Target, the thiamine biosynthesis protein ThiS from Cyanobacteriota: MAEQEASTGVRVLMTVPQKQEWHCAGGRRVKDILQELQMNPEATIAIANGTLLTPDEVVPEGTELEIRSAVSGGCNHEMHQV

Starting nanobody: QVQLVESGGGLVQPGGSLRLSCAASGFTFSDGLMGWFRQDPGKEREFVAALNLRYGPTAYADSVKGRFTISRDNAKNTLYLQMNNPKPEDTAVYYCARKSNSGPNTSPEEYDYWGQGTQVTVSS

Predicted structure:
């Protein structure tokens, strides 16, 4: 009944390469949200409520979704085009 | 051929409201990322808000969250910035901007096209 748009959707927090906060529709799979944000799913990790989410998991309305870089060990990842 | 034309700027009192418009042409409006930036004299352009036109995600600078709302009217190819409860610190030239790739970004250097700007002055 008392519905408010302030908590509607999903709050997406990114800290790399820089801190950003985006809001998008909820009720979608993690991979669909990543596609909407034009994020590379092979390079990202999605976390909500302290739990790692798989790409197929549905993110409910009102969720805070944290997106982190999945590249944890590749510090010498230069732009090589071989 | 991309053209962005801002309007709706002017003088507003603190606690009032103002709506900026950005009429867009020369591209498919449902494609890309658009945003609002603002600039004080002698400073770099500062991010205010952005909207992914295809998918809908939005972002706001912390300084304007809860007061400003970005929106669009696809039938009119127009982007809006609703400015509620403006403060003197919001005084600036406001620019509408567009970037061709739609990935999330709040840096002005990532935007390819800019409007002429519209002055907003919040009286003290």
């Amino acid at each position: 009944m008392a519905e408010q748009e302030a908590s509607t959707g999903v709050r997406v927090l990114m800290t790399v390469p820089q801190k950003q906060e985006w809001h998008c529709a909820g009720g979608r799979r993690v991979k669909d949200i990543l596609q909407e944000l034009q994020m590379n799913p092979e390079a990202t990790i999605a976390i909500a409520n302290g739990t790692l989410l798989t790409p197929d998991e549905v993110v409910p309305e009102g969720t805070e979704l944290e997106i982190r870089s999945a590249v944890s060990g590749g510090c010498n990842h230069e732009m090589h085009q071989v | 051929q991309v053209q962005l034309v801002e309007s709706g700027g002017g003088l507003v009192q603190p606690g009032g409201s103002l709506r900026l418009s950005c009429a867009a042409s020369g591209f498919t409006f449902s494609d890309g990322l658009m945003g609002w930036f603002r600039q004080d004299p002698g400073k770099e352009r500062e991010f205010v808000a952005a909207l992914n036109l295809r998918y809908g995600p939005t972002a706001y600078a912390d300084s304007v969250k809860g007061r400003f709302t970005i929106s669009r009217d696809n039938a009119k190819n127009t982007l809006y910035l609703q400015m509620n409860n403006p403060k003197p610190e919001d005084t600036a030239v406001y620019y509408c901007a567009r970037k061709s790739n739609s990935g999330p970004n709040t840096s002005p250097e990532e935007y390819d096209y800019w409007g002429q700007g519209t002055q907003v002055t919040v009286s003290s």

The site spans a strand region of the target around W22, helix residues E36 and L37, and loop residues including Q18 and Q38. Nanobody residues L33, A50, A59 and P104 rest against target W22, T58 forms a backbone hydrogen bond with target H23, and K65 makes a salt bridge with target E21.

All structures and binding effects here are computed estimates, untested by experiment. Numbering runs sequentially along each chain, without an antibody scheme. Each mutant is made from, and compared with, the working design, the best one so far.

## Mutant 1

Could E110A weaken the interaction? Yes, predicted binding falls sharply, and no reliable complex emerges. This CDR3 glutamate has no stable contact with the target, so the contacts leave the loss unexplained.

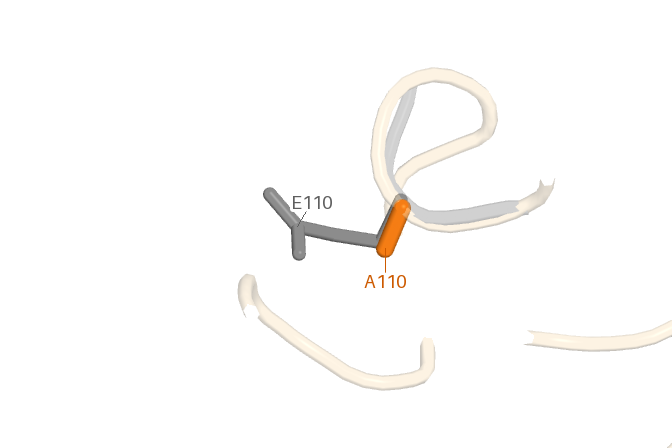
E110A overlaid on the earlier pose, with the old side chain gray, the new one orange, and no target residue (otherwise blue) near enough to draw. Only one of the repeated predictions is pictured each time, with dashes for its possible hydrogen bonds; the text follows the consensus of the predictions, so the two can differ.

## Mutant 2

Does binding drop with G56F+P104L? Yes, it drops steeply in the model, leaving the pose uncertain. G56 in CDR2 only grazes target H23, while P104 in CDR3 nestles against target M14, W22, L37 and M39. Both mutations add bulk and change backbone flexibility, so either could be responsible.

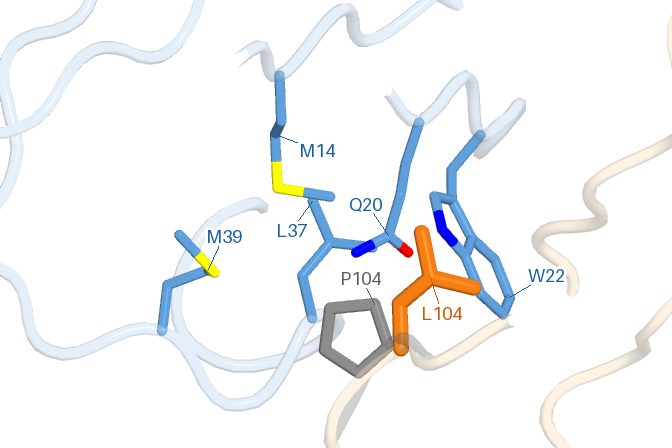
P104L overlaid on the earlier pose, with target M14, Q20, W22, L37 and M39.

## Mutant 3

Is L33I+G103K+T106I a gain, a loss or neutral? A predicted gain, and it becomes the working design. I33 in CDR1 keeps leucine's contact with target W22. In CDR3, K103 only brushes target Q38, while I106 still lies against target Q20 and now hydrogen-bonds to target Q18 through backbone. Binder P104 gains a backbone hydrogen bond to target Q20. The loop may sit better, but no single mutation can take the credit.

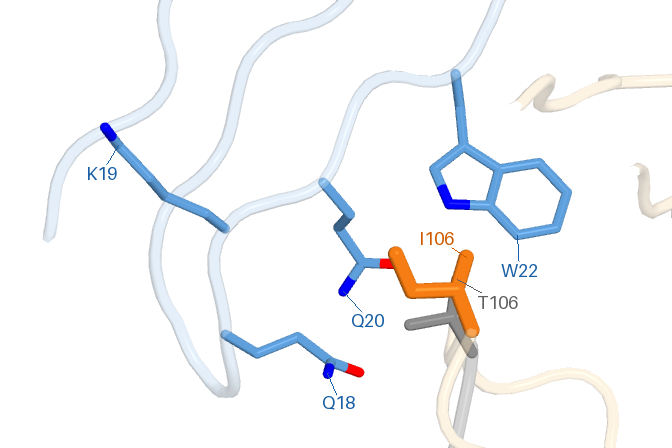
T106I with target Q18, K19, Q20 and W22.

## Mutant 4

Would Y55N+S107A give a better binder? No, a worse one is predicted. N55 in CDR2 still meets target E36, though with a smaller side chain. A107 in CDR3 loses serine's hydrogen bond to target Q18, and the bond from binder P104 to target Q20 also disappears. The pair leaves the cause open.

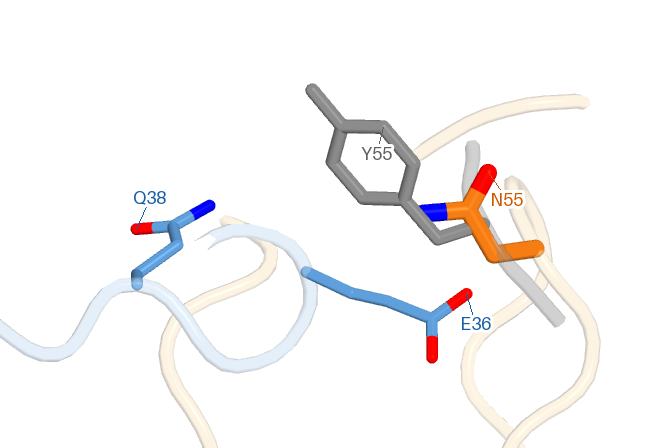
Y55N with target E36 and Q38.

## Mutant 5

Could A50K weaken the interaction? Yes, it is expected to weaken it greatly, and no dependable pose is found. A50 in CDR2 sits against target W22, where there is probably too little room for a long, charged side chain.

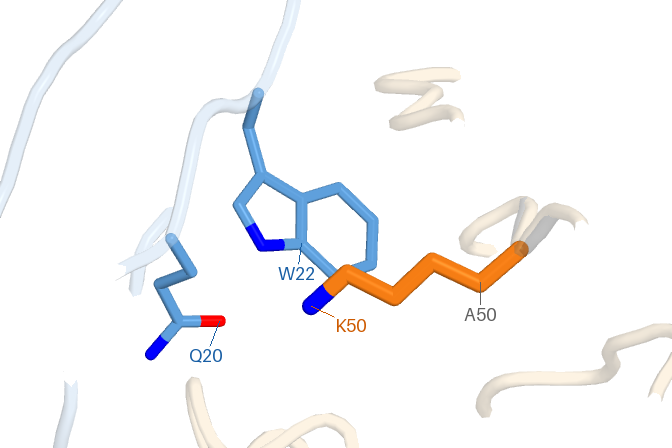
A50K overlaid on the earlier pose, with target Q20 and W22.

## Mutant 6

Does binding drop with A50Q+Y55R? Yes, computed binding plunges, with no trustworthy pose. Glutamine may crowd target W22 even without a charge. Arginine could in principle pair with target E36, which Y55 touches, but its own effect cannot be separated here.

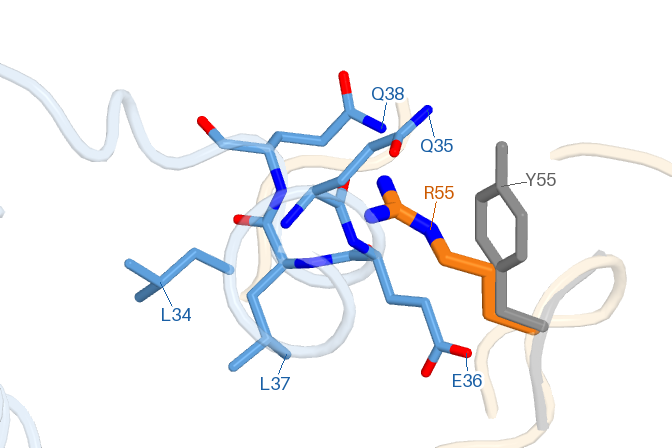
Y55R overlaid on the earlier pose, with target L34, Q35, E36, L37 and Q38.

## Mutant 7

Where does A50I+P104D fall: gain, loss or neutral? A large predicted loss, with the pose unresolved. Isoleucine is hydrophobic but much bulkier than the alanine beside target W22. Aspartate puts a charge where proline covers target W22 and L37. Either could spoil the fit.

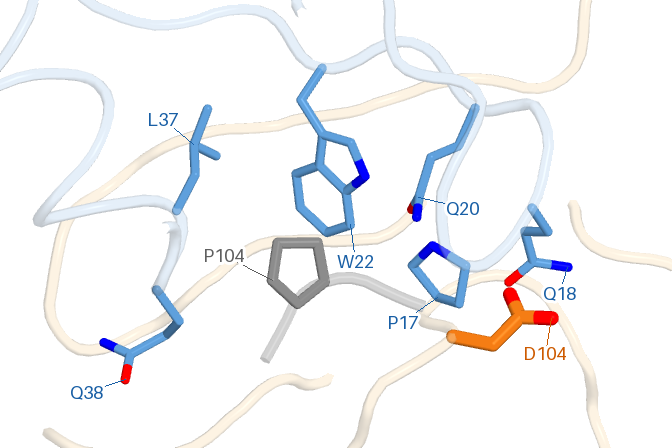
P104D overlaid on the earlier pose, with target residues including Q20, W22 and L37.

## Mutant 8

Would S107A+E110A improve the binder? Yes, the model favors it, and both mutations enter the working design. A107 gives up the hydrogen bond to target Q18, and position 110 still makes no lasting contact. Meanwhile, binder K103 settles against target Q38, and binder D62 is no longer close to the like-charged target E21.

These indirect shifts may help, but they hardly explain the reversal from mutant 1. Both mutations appeared in losing mutants, so their effects seem to depend on the surrounding sequence.

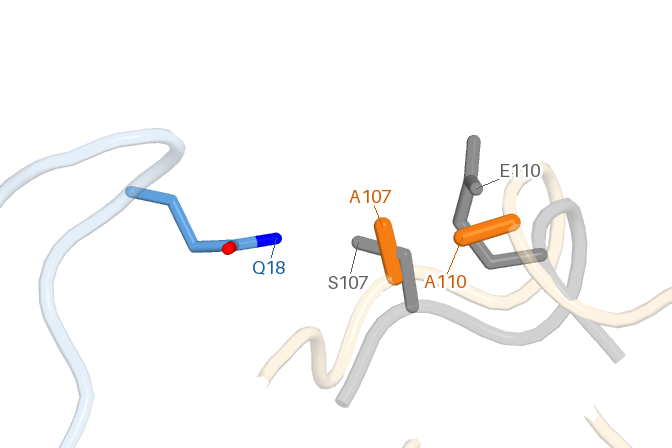
S107A+E110A with target Q18.

## Mutant 9

Could P57E+S102Y weaken the interaction? Yes, the predicted weakening is large. P57 in CDR2 touches target C24. Glutamate reaches target W22 and E36 as well, but its negative charge likely repels E36. Y102 in CDR3 keeps serine's contact with target Q38, while hydrogen bonds from binder P104 to target Q20 and binder N105 to target Q18 vanish. Either mutation may contribute.

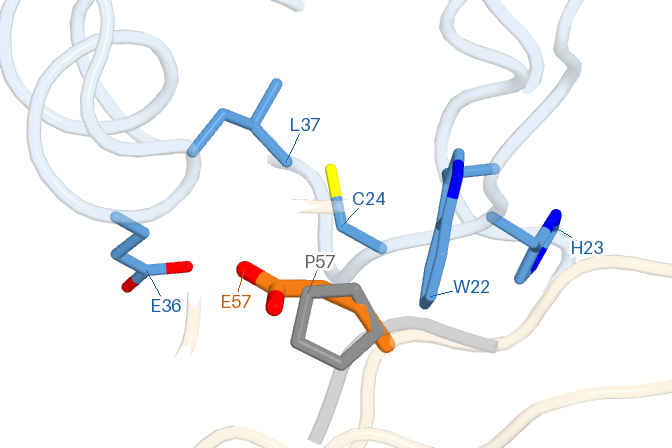
P57E with target W22, H23, C24, E36 and L37.

## Mutant 10

Does binding drop with Y55M? Yes, the model shows a drop. Methionine still lies against target E36, and binder K103 trades its packing on target Q38 for a backbone hydrogen bond. A flexible chain may cover this spot less well than tyrosine's flat ring.

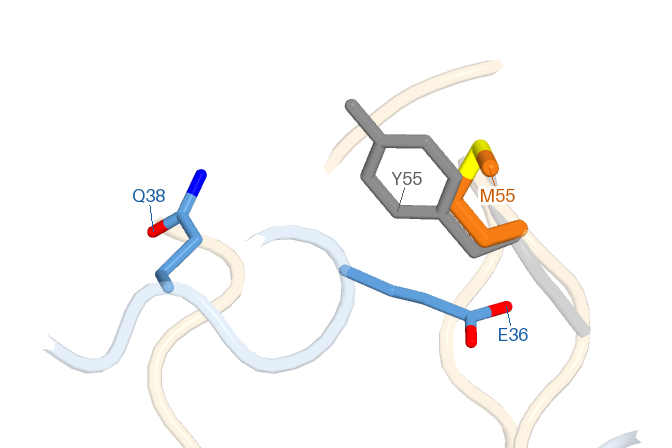
Y55M with target E36 and Q38.

## Mutant 11

Is N52R+P104L a gain, a loss or neutral? A heavy computed loss, without a credible pose. N52 in CDR2 only skims target W22 and E36, and arginine may not fit there. P104L, shared with mutant 2, is also suspect because it replaces the compact ring against target M14, W22 and L37.

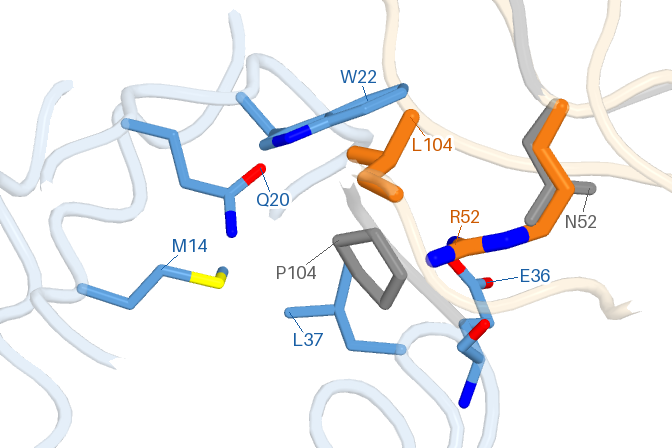
N52R+P104L overlaid on the earlier pose, with target M14, Q20, W22, E36 and L37.

## Mutant 12

Would P57L give a better binder? Yes, a better one is predicted, and it becomes the working design. Where proline touches target C24, leucine also reaches target W22, E36 and L37. It probably fills this largely hydrophobic patch without the charge that glutamate brings. The gain comes even though binder D62 is again near target E21.

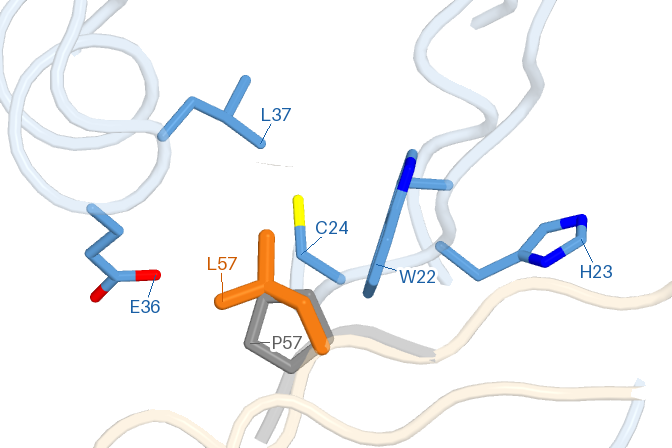
P57L with target W22, H23, C24, E36 and L37.

## Mutant 13

Could Y55K weaken the interaction? Yes, it likely weakens it severely. Lysine lies against target E36 but forms no salt bridge, and a new backbone hydrogen bond from binder K103 to target Q38 does not compensate. Tyrosine's shape seems to matter more here than an opposite charge.

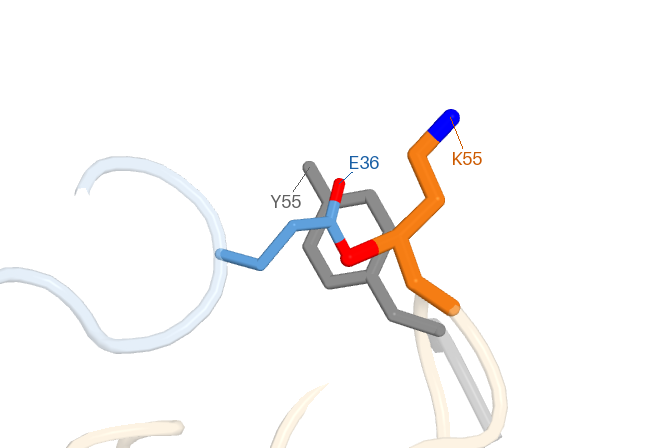
Y55K with target E36.

## Mutant 14

Does binding drop with Y55Q+L57I+N105V? Yes, predicted binding falls a long way, and the pose is uncertain. The mutant removes the ring beside target E36, moves the branch point of the side chain facing target C24 and L37, and discards the amide of N105, a CDR3 residue that hydrogen-bonds to target Q18. Their separate costs are unknown.

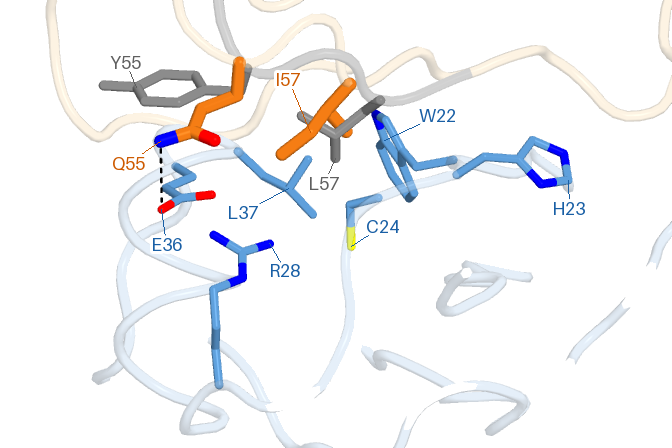
Y55Q+L57I with target W22, H23, C24, R28, E36 and L37.

## Mutant 15

Does A59W count as a gain, a loss or neutral? A large modeled loss, with no convincing complex. Like A50, A59 in CDR2 rests against target W22. Tryptophan rings can stack, but this one probably takes up space the target needs.

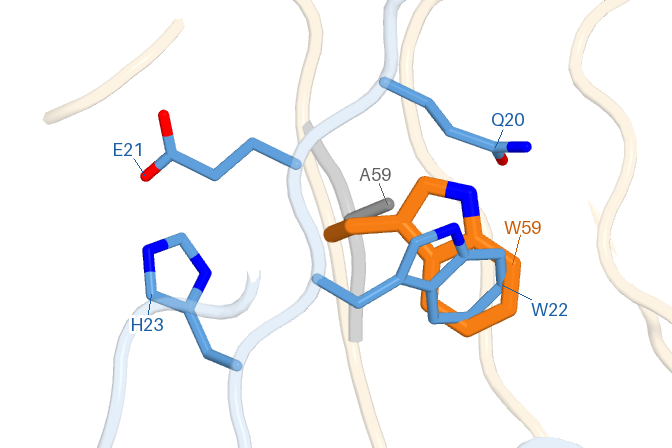
A59W overlaid on the earlier pose, with target Q20, E21, W22 and H23.

## Mutant 16

Would P104M improve the binder? No, it is predicted to be far worse. Methionine keeps the contacts with target W22 and L37 and the backbone bond to target Q20. Binder I106 gains contact with target W22, while binder S102 leaves target Q38. Such modest changes explain little, suggesting that proline's rigidity helps shape CDR3.

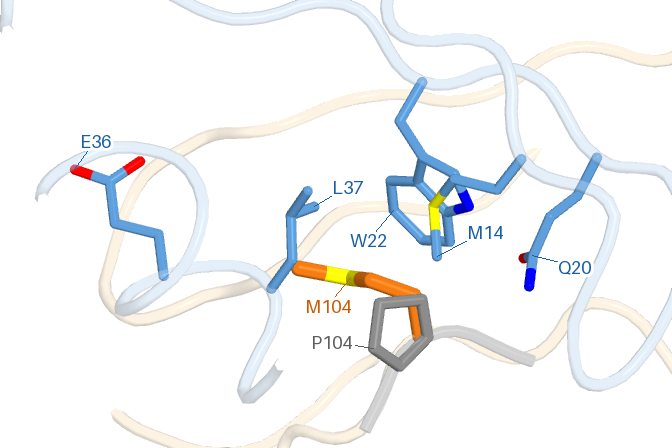
P104M with target M14, Q20, W22, E36 and L37.

## Mutant 17

Could I33L+L57P+K103R weaken the interaction? Yes, weaker binding is expected. L33 still meets target W22, and R103 replaces lysine's packing on target Q38 with a backbone hydrogen bond. P57 keeps target C24 and L37 but loses W22 and E36. That agrees with mutant 12, though the other mutations may contribute.

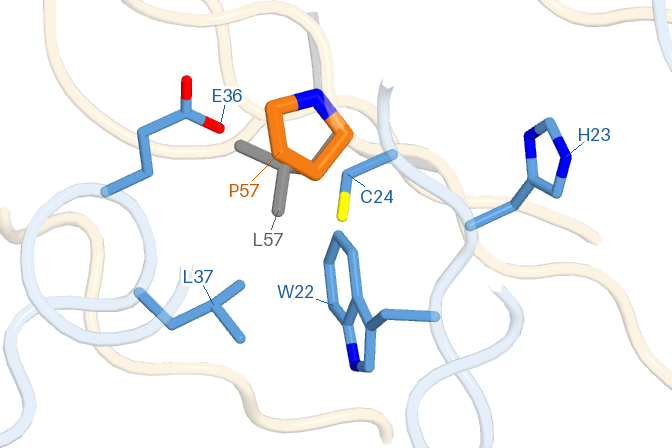
L57P with target W22, H23, C24, E36 and L37.

## What the predictions favor

The best design is mutant 12, carrying L33I+P57L+G103K+T106I+S107A+E110A. Its modeled interface is confident, and its predicted binding is far better than at the start.

Final sequence: QVQLVESGGGLVQPGGSLRLSCAASGFTFSDGIMGWFRQDPGKEREFVAALNLRYGLTAYADSVKGRFTISRDNAKNTLYLQMNNPKPEDTAVYYCARKSNSKPNIAPEAYDYWGQGTQVTVSS

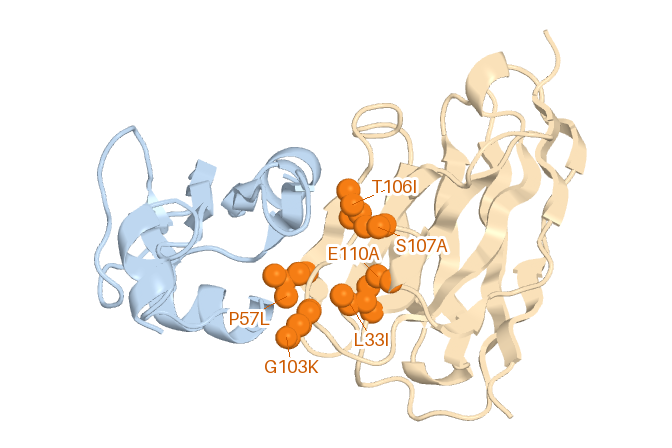
The final complex, with the target pale blue, the nanobody pale orange and the side chains that differ from the start as orange spheres.

The predictions favor a close hydrophobic fit around target W22: small alanines at binder positions 50 and 59, a rigid proline at 104, and leucine at 57 reaching toward target C24 and L37. Beside target E36, tyrosine at 55 outperforms both methionine and lysine.

At the rim, binder S102 and K103 meet target Q38, while N105 and I106 engage target Q18 and Q20. The mutations at 33, 103, 106, 107 and 110 succeed only in groups, so their individual value is uncertain. The backbone bond from binder T58 to target H23 and the salt bridge from binder K65 to target E21 remain, though neither position is varied.

The models argue against bulk at 50 or 59, replacing Y55 or P104, and, more tentatively, a negative charge at 57 beside target E36.